Engineer: The target is acylphosphatase from Oscillospiraceae: MEITGKGETPVAKKMRLYLLAEGYVQGVGFRYYVSYTARGLGLTGWVRNREDGAVDMEVQGAPDAVEAFTAAVRRGSHYSEVQNLTVQKLDPIEEYGFRTLN

The starting antibody Fv is: VH: QVQLQQSGPRLVRPSQTLSLTCAISGDSISNIGSIWSWIRQSPSRGLEWLGRTFLRRSWKNDYAVSVKSRITVNPDTSRNQFTLQLNSVTPEDTALYYCARALFSDDGIYDFYWGQGTLVTVSS VL: QSALTQPASVSGSPGQSITISCTGTSSDVEYIGTITWYQQHPDKAPKVLLYYASKRLSGVSSRFSGSKSGNTASLTISGLQAEDQADYHCSSSPFDSEEVFGGGTKLTVL

Co-folded model of the target and the binder:
């Protein structure tokens, strides 16, 4: 970590993604699987159920860990079926932990 | 509340097919949050998971490796029930057979319910 | 043998606490983190007490608690009562694996 003359601490080289998972992803333990996976990879972010039946999330961390997370989400948990996964890159933020919203 | 009512023969001869039925009330077999399972229990092997069925885009089945070559679990949506068929039985298949439902919710809470059990004896 | 090992029996006196262990062959967080605990009275179907190693099912007494360390999950029953005399089973259903049960533990209340 390097301190600039402005007193800012730059966010370490992290990657942040928004993911939208569609399919049989609500009511099947998918948010637990997502949270479990993110914490195991040392990632921060959140996951939630949407009113339209989809699950969306944001995830942030080391690029290799974020890519492993994305692959795990695309595979889905044992009882889920991810039919489509939309991925959008975001700017990193300061963030701690991984939360399940709603 | 969910109830699971089991039916089927209690005596089966070696080499024949064991067939059991689990009738569901208080839930739909097509509920995507529900996992429908067969488990058996014997004094020598304890509790032994045999297999499950559940609905996604289509019906999915998972079977225990030890019985995978002989087992079929079939949903019957018109009768709201599911069946166990175990082919080529031997006396080693003598056990108390249970059907069960695990309800898996979005917040990770499970509701677990087991049928009353059916003692099946395999002997000549 | 089962991939989950439980003691064959444990005993305790009314009012005491007892602990039943469930030890796997893998310390994978998913494997131990998906432990479900069951209570089974004679001639009855098993009843779930805890899932995900430590989460209590609705309606289950707070006297039942769960924990995990390494490749071992533990069920603790505090304030032991005569009605707690039963068989106790653990199971694990890690992602993409079949469900496995431990051998069971007979609890005797003295």
């Amino acid at each position: 970590m390097e301190i600039t003359g402005k007193g800012e601490t730059p966010v370490a080289k992290k990657m942040r993604l928004y993911l939208l998972a569609e399919g049989y992803v609500q009511g099947v333990g998918f948010r637990y699987y997502v949270s479990y996976t993110a914490r195991g990879l040392g990632l921060t972010g959140w996951v939630r159920n949407r009113e339209d039946g989809a699950v969306d999330m944001e995830v942030q961390g080391a690029p290799d860990a974020v890519e492993a997370f994305t692959a795990a989400v695309r595979r889905g948990s044992h009882y889920s079926e991810v039919q489509n996964l939309t991925v959008q890159k975001l700017d990193p933020i300061e963030e701690y932990g991984f939360r399940t919203l709603n | 509340q969910v109830q699971l009512q089991q039916s089927g023969p209690r005596l089966v001869r070696p080499s024949q097919t064991l067939s059991l039925t689990c009738a569901i009330s208080g839930d739909s077999i097509s509920n995507i949050g529900s996992i429908w399972s067969w488990i058996r229990q014997s004094p020598s092997r304890g509790l032994e998971w045999l297999g499950r069925t559940f609905l996604r885009r289509s019906w999915k089945n998972d079977y225990a490796v030890s019985v995978k070559s002989r087992i079929t679990v079939n949903p019957d949506t018109s009768r709201n029930q599911f069946t166990l068929q175990l082919n080529s039985v031997t006396p080693e298949d003598t056990a108390l057979y249970y059907c069960a439902r695990a309800l898996f919710s979005d917040d990770g809470i499970y509701d677990f319910y087991w049928g009353q059990g059916t003692l099946v004896t395999v002997s000549s | 043998q089962s991939a989950l090992t439980q003691p064959a029996s444990v005993s305790g006196s009314p009012g005491q606490s007892i602990t039943i262990s469930c030890t796997g062959t893998s310390s994978d967080v998913e494997y131990i983190g998906t432990i479900t605990w069951y209570q089974q009275h004679p001639d009855k179907a098993p009843k779930v007490l805890l899932y995900y190693a430590s989460k209590r099912l609705s309606g289950v007494s707070s006297r039942f608690s769960g924990s995990k360390s390494g490749n071992t999950a533990s069920l603790t029953i505090s304030g032991l009562q005569a009605e707690d005399q039963a068989d106790y089973h653990c199971s694990s259903s890690p992602f993409d694996s079949e469900e496995v049960f431990g051998g069971g533990t007979k609890l005797t209340v003295l």

Analyst: Every structure and effect described here comes from computational prediction rather than measurement.

Engineer: With each chain numbered sequentially, the first mutant is heavy-chain R57S+F104L. Does binding rise?

Analyst: The starting design has no reliable pose, so its contacts are unknown. Predicted binding rises sharply, and both mutations carry forward. Ser57 in CDR-H2 hydrogen-bonds to target Glu81 through backbone and side chain, while Leu104 in CDR-H3 rests against target Val28 and Tyr79. The smaller residues may fit more easily, though their effects cannot be separated.

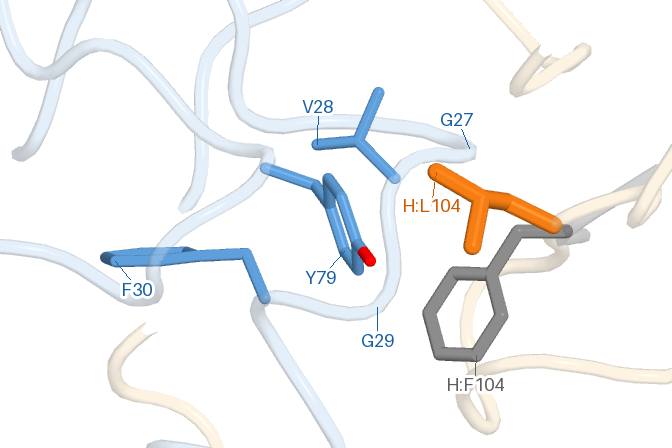
Heavy-chain F104L, with the old side chain gray, the new one orange, and target residues including Val28 and Tyr79 blue. In every panel, a dashed line is a polar contact in that particular model; a bond that most other predictions lack is treated as absent in the text.

Engineer: Would heavy-chain A102L plus light-chain I32M help or hurt?

Analyst: Ala102 in CDR-H3 has no stable contact, and Ile32 in CDR-L1 grazes target Tyr36. The pair is predicted to help and becomes the best design so far. Leu102 reaches target Tyr79, plausibly adding hydrophobic contact, while Met32 still only grazes Tyr36. Heavy-chain Lys60 gains a salt bridge to target Glu81, and heavy-chain Asp107 replaces its neighbor Asp106 in bridging to target Arg31.

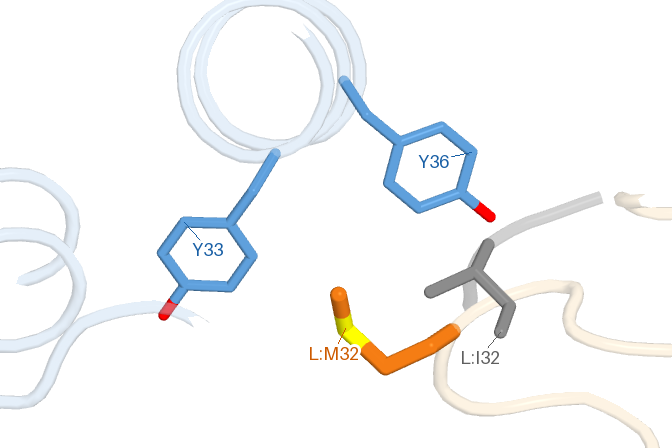
Light-chain I32M beside target Tyr33 and Tyr36.

Engineer: Tighter or looser binding after heavy-chain R56K+D107S?

Analyst: Arg56 in CDR-H2 lies against target Tyr24, Val28 and Glu81 and hydrogen-bonds to Tyr24 and the Tyr79 backbone. Asp107 in CDR-H3 pairs with target Arg31. Predicted binding is much looser. Lys56 bonds instead to the backbone of target His78 and Ser80, and Ser107 only brushes target Tyr32. Losing arginine's broad contacts, the acid, or both probably costs more than heavy-chain Asp106 recovers by pairing with Arg31 again.

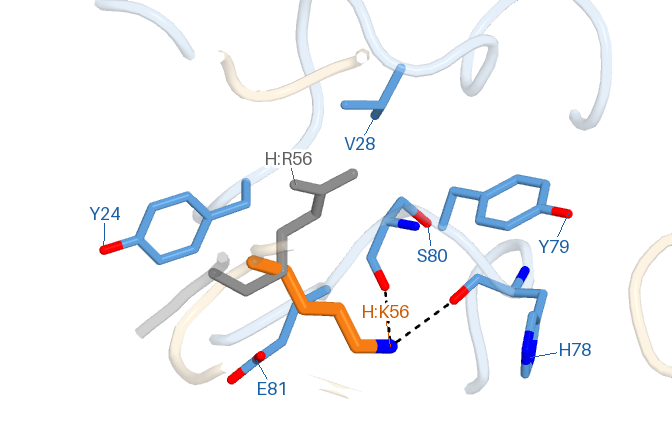
Heavy-chain R56K among target Tyr24, Val28 and His78 through Glu81.

Engineer: Is heavy-chain F54W plus light-chain M32E an improvement over the best design so far?

Analyst: Phe54 in CDR-H2 sits against target Tyr79, and Met32 skims target Tyr36. No, the prediction puts it on par, so neither mutation is kept. Trp54 touches both target His78 and Tyr79, but light-chain Ser97 leaves His78, and Glu32 makes no lasting contact. Another aromatic ring seems acceptable at heavy-chain 54.

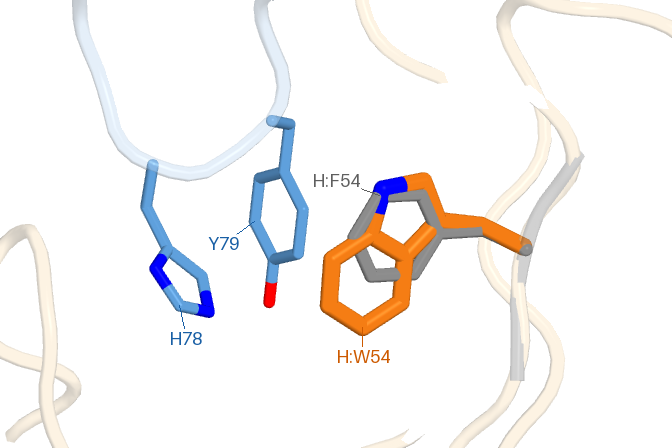
Heavy-chain F54W beside target His78 and Tyr79.

Engineer: Does binding rise after heavy-chain S105H+D107Y?

Analyst: Ser105 in CDR-H3 shares a backbone-to-backbone hydrogen bond with target Gly29, and Asp107 has its salt bridge to target Arg31. No, predicted binding falls steeply. His105 keeps the backbone bond, but Tyr107 only brushes target Tyr32, Thr100 and Asn102. The lost charge is a plausible cause, even with heavy-chain Asp106 taking over the bridge, and bulk at 105 may contribute.

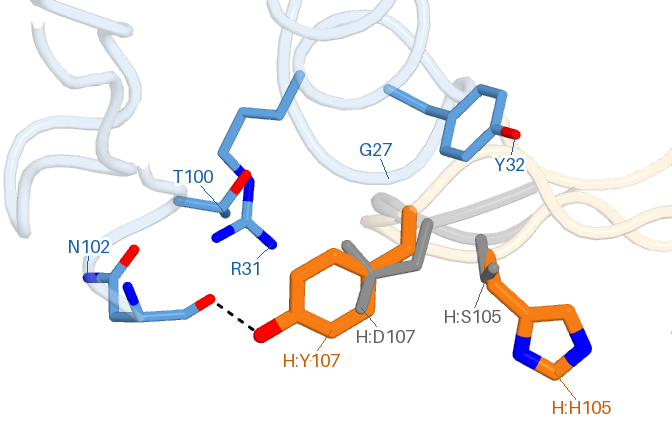
Heavy-chain S105H+D107Y with target Gly27, Arg31, Tyr32, Thr100 and Asn102.

Engineer: Would heavy-chain F54R plus light-chain Y52F help or hurt?

Analyst: Phe54 contacts target Tyr79, and Tyr52 in CDR-L2 contacts target Tyr32. The pair is predicted to hurt. Phe52 preserves its contact, while Arg54 trades ring packing for a hydrogen bond to the target His78 backbone. Heavy-chain Arg52 also loses its hydrogen bond to Tyr79, and heavy-chain Lys60 its salt bridge. Disruption around Tyr79 looks the likelier cause.

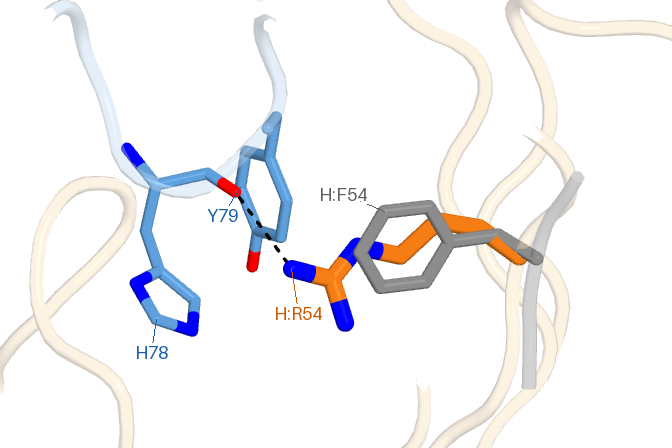
Heavy-chain F54R beside target His78 and Tyr79.

Engineer: Tighter or looser with heavy-chain D107V plus light-chain M32W?

Analyst: Asp107 pairs with target Arg31, while Met32 hardly reaches target Tyr36. Much looser, by prediction. Trp32 settles against target Tyr36 and Thr37, but Val107 only grazes target Tyr32, leaving Arg31 to heavy-chain Asp106. The added packing apparently cannot replace the acid, though tryptophan could carry its own cost.

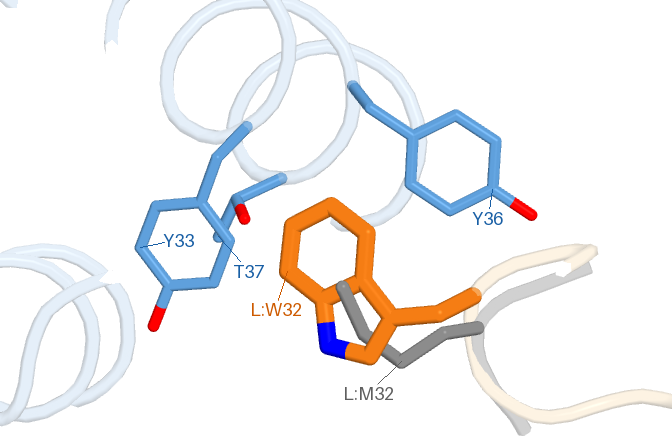
Light-chain M32W with target Tyr33, Tyr36 and Thr37.

Engineer: Does heavy-chain S105R plus light-chain S97D improve on the best design so far?

Analyst: Ser105 bonds to the target Gly29 backbone, and Ser97 in CDR-L3 rests on target His78. No, it is predicted to be a large step backward. Arg105 keeps the backbone bond, but Asp97 loses contact and heavy-chain Asp107 loses its salt bridge. A nearby positive charge may compete with target Arg31 for the loop's acids.

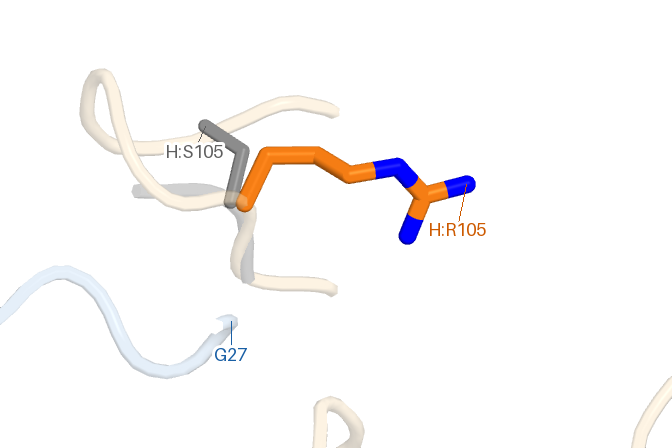
Heavy-chain S105R near target Gly27.

Engineer: Does binding rise with heavy-chain L104G plus light-chain G33P?

Analyst: Leu104 lies against target Val28 and Tyr79, and the backbone of Gly33 in CDR-L1 hydrogen-bonds to target Tyr36. No, computed binding drops a long way. Gly104 merely skims target Gly27, while Pro33 touches target Tyr32 and Tyr36 without the hydrogen bond. Glycine has no side chain to bury and proline no backbone NH to donate, so either could be responsible.

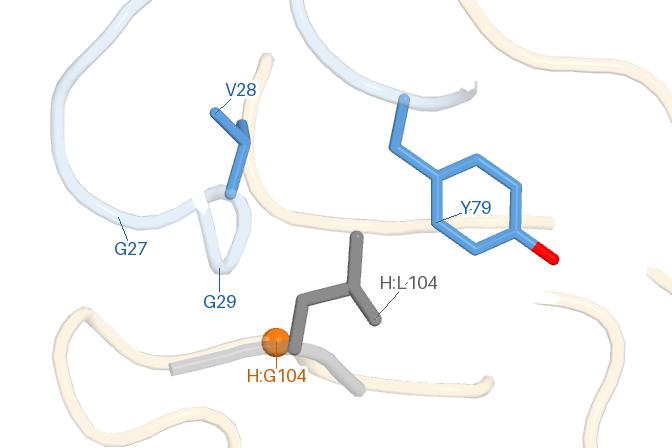
Heavy-chain L104G with target Gly27, Val28, Gly29 and Tyr79.

Engineer: Would heavy-chain S58K plus light-chain M32I help or hurt?

Analyst: Ser58 in CDR-H2 has no regular partner, and Met32 just reaches target Tyr36. Neither, really, in the prediction, so the pair is not kept. The new residues make no stable contact, and heavy-chain Lys60 loses its bridge to target Glu81 at little apparent cost. Since isoleucine returns harmlessly, the earlier gain may owe more to heavy-chain Leu102 than to Met32.

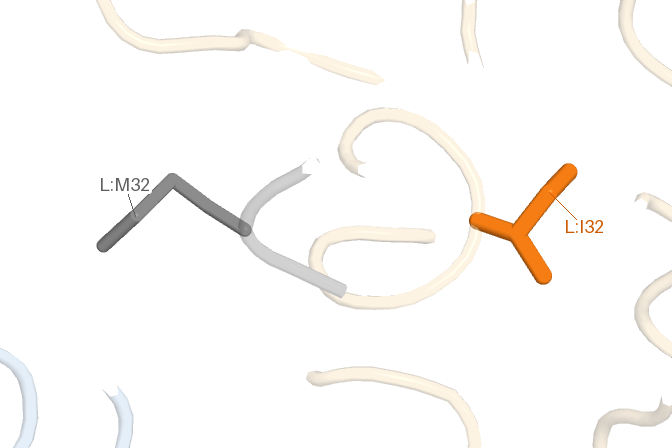
Light-chain M32I, with the old binder laid onto the new pose and no target residue close enough to draw.

Engineer: Tighter or looser after heavy-chain L102R+S105K?

Analyst: Leu102 touches target Tyr79, and Ser105 has its backbone bond to target Gly29. Binding is expected to be far looser. Lys105 retains that bond, but Arg102 finds no steady partner, and the bridge to target Arg31 shifts from heavy-chain Asp107 to Asp106. Two added positive charges probably suit a loop facing arginine poorly, and hydrophobic contact is lost too.

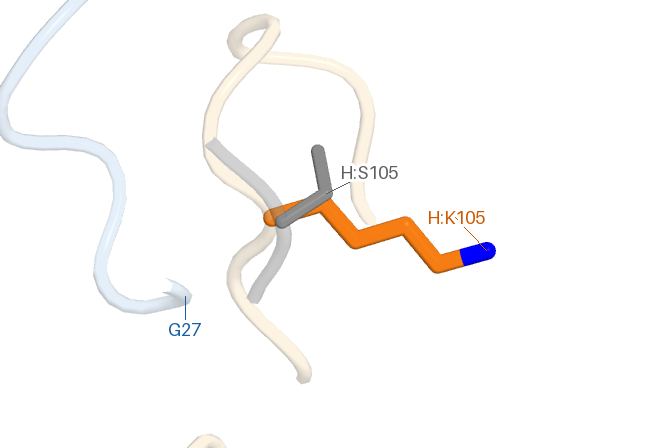
Heavy-chain S105K near target Gly27.

Engineer: Is heavy-chain F54I+R56I an improvement?

Analyst: Phe54 meets target Tyr79, while Arg56 spans target Tyr24, Val28, Tyr79 and Glu81. No, the prediction is a major step backward. Ile54 still touches Tyr79, but Ile56 keeps only packing against Tyr24. Heavy-chain Ser57 also loses its backbone bond to Glu81. A short, branched side chain probably cannot reproduce arginine's reach and hydrogen bonding, and losing the ring may matter too.

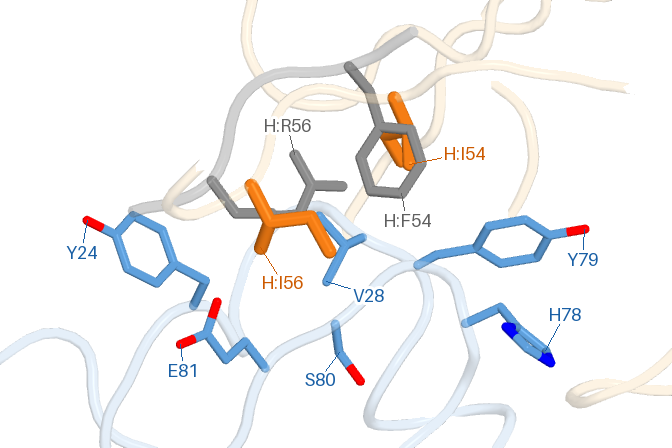
Heavy-chain F54I+R56I among target Tyr24, Val28 and His78 through Glu81.

Engineer: Does binding rise after heavy-chain R56Y+S105N?

Analyst: Arg56 holds that same network, and Ser105 bonds to target Gly29. No, modelled binding falls sharply. Asn105 keeps its bond, and Tyr56 covers target Tyr24, Val28 and Tyr79, still bonding to the Tyr79 backbone. However, it lacks the Tyr24 hydrogen bond and the contact with target Glu81, and heavy-chain Ser57 loses its backbone bond there. Arginine's charge may matter beside that acid, though Asn105 could share the blame.

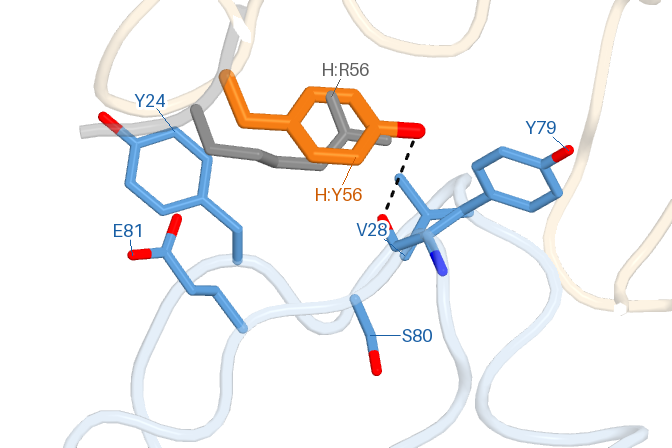
Heavy-chain R56Y with target Tyr24, Val28, Tyr79, Ser80 and Glu81.

Engineer: Would heavy-chain G33S+Y110K help or hurt?

Analyst: Gly33 in CDR-H1 grazes target Gly27, and Tyr110 in CDR-H3 has no consistent contact. The pair is predicted to help, making this the best design so far. Ser33 hydrogen-bonds to the Gly27 backbone, which a small hydroxyl can approach closely. That may explain the gain, although Lys110, also without stable contact, could act indirectly.

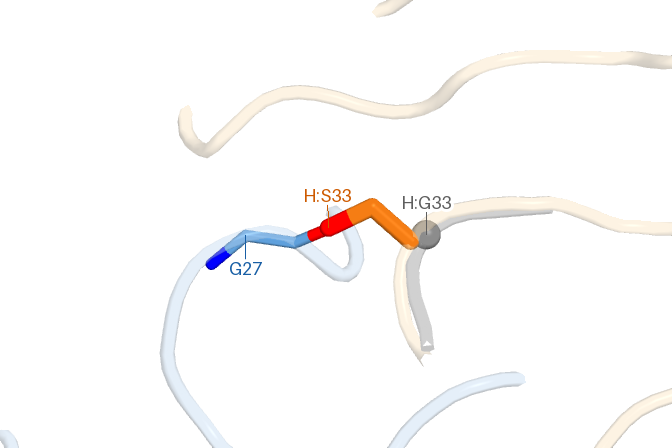
Heavy-chain G33S beside target Gly27.

Engineer: Tighter or looser with heavy-chain S33T plus light-chain E99P?

Analyst: Ser33 has that bond to target Gly27, and Glu99 in CDR-L3 has no steady partner. Neither, really: predicted binding is about level, and the mutations are not kept. Thr33 rests against Gly27 in place of bonding to it, and Pro99 gains no contact. Packing may compensate for the hydrogen bond.

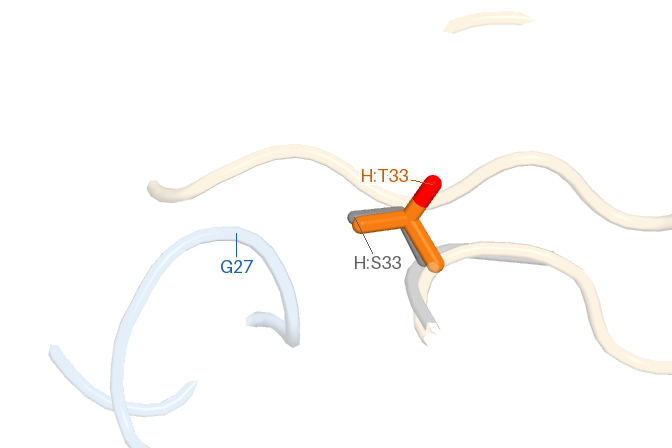
Heavy-chain S33T beside target Gly27.

Engineer: Is heavy-chain S57L+L102F an improvement over the best design so far?

Analyst: Ser57 bonds to target Glu81, and Leu102 now only brushes target Tyr79. No, it is a predicted step backward. Leu57 exchanges the Glu81 hydrogen bonds for contact with target Tyr24, and Phe102 makes no stable contact. The lost polar bonds are a likely cause, though not an isolated one.

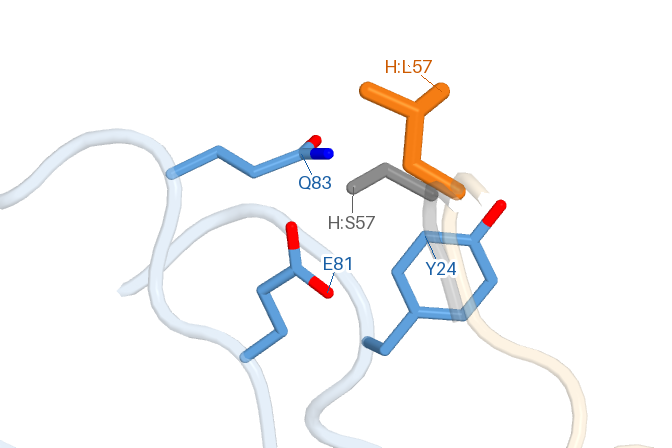
Heavy-chain S57L with target Tyr24, Glu81 and Gln83.

Engineer: Which design ranks best overall?

Analyst: The one with heavy-chain G33S+R57S+A102L+F104L+Y110K and light-chain I32M, which ranks far above the start and has a confidently predicted interface: VH: QVQLQQSGPRLVRPSQTLSLTCAISGDSISNISSIWSWIRQSPSRGLEWLGRTFLRSSWKNDYAVSVKSRITVNPDTSRNQFTLQLNSVTPEDTALYYCARLLLSDDGIKDFYWGQGTLVTVSS VL: QSALTQPASVSGSPGQSITISCTGTSSDVEYMGTITWYQQHPDKAPKVLLYYASKRLSGVSSRFSGSKSGNTASLTISGLQAEDQADYHCSSSPFDSEEVFGGGTKLTVL

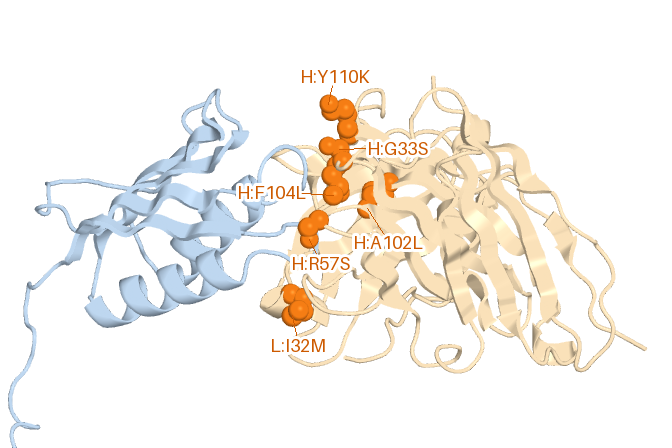
The whole final complex, with the target pale blue, the binder pale orange and side chains that differ from the start as orange spheres.

Engineer: What does this target want from a binder?

Analyst: The predictions favor an interface led by the heavy chain. Target Tyr79 is surrounded by heavy-chain Ile35, Arg52, an aromatic residue at 54 and Leu104, which also covers target Val28. Heavy-chain Arg56 and Ser57 supply reach and hydrogen bonds across target Tyr24 and Glu81.

Along target Gly27 to Tyr32, they favor small polar and acidic heavy-chain residues: serine or threonine at 33, serine at 105, Asp106 for hydrogen bonds and Asp107 opposite target Arg31. Light-chain Tyr52 and Phe95 add aromatic packing against target Tyr32 and Tyr36, respectively.

Because the mutations come in pairs, each preference is an inference. The predictions argue against replacing heavy-chain Arg56 or Asp107, stripping the side chain from 104, enlarging 57 or 105, or placing positive charge at 54, 102 or 105 of that chain.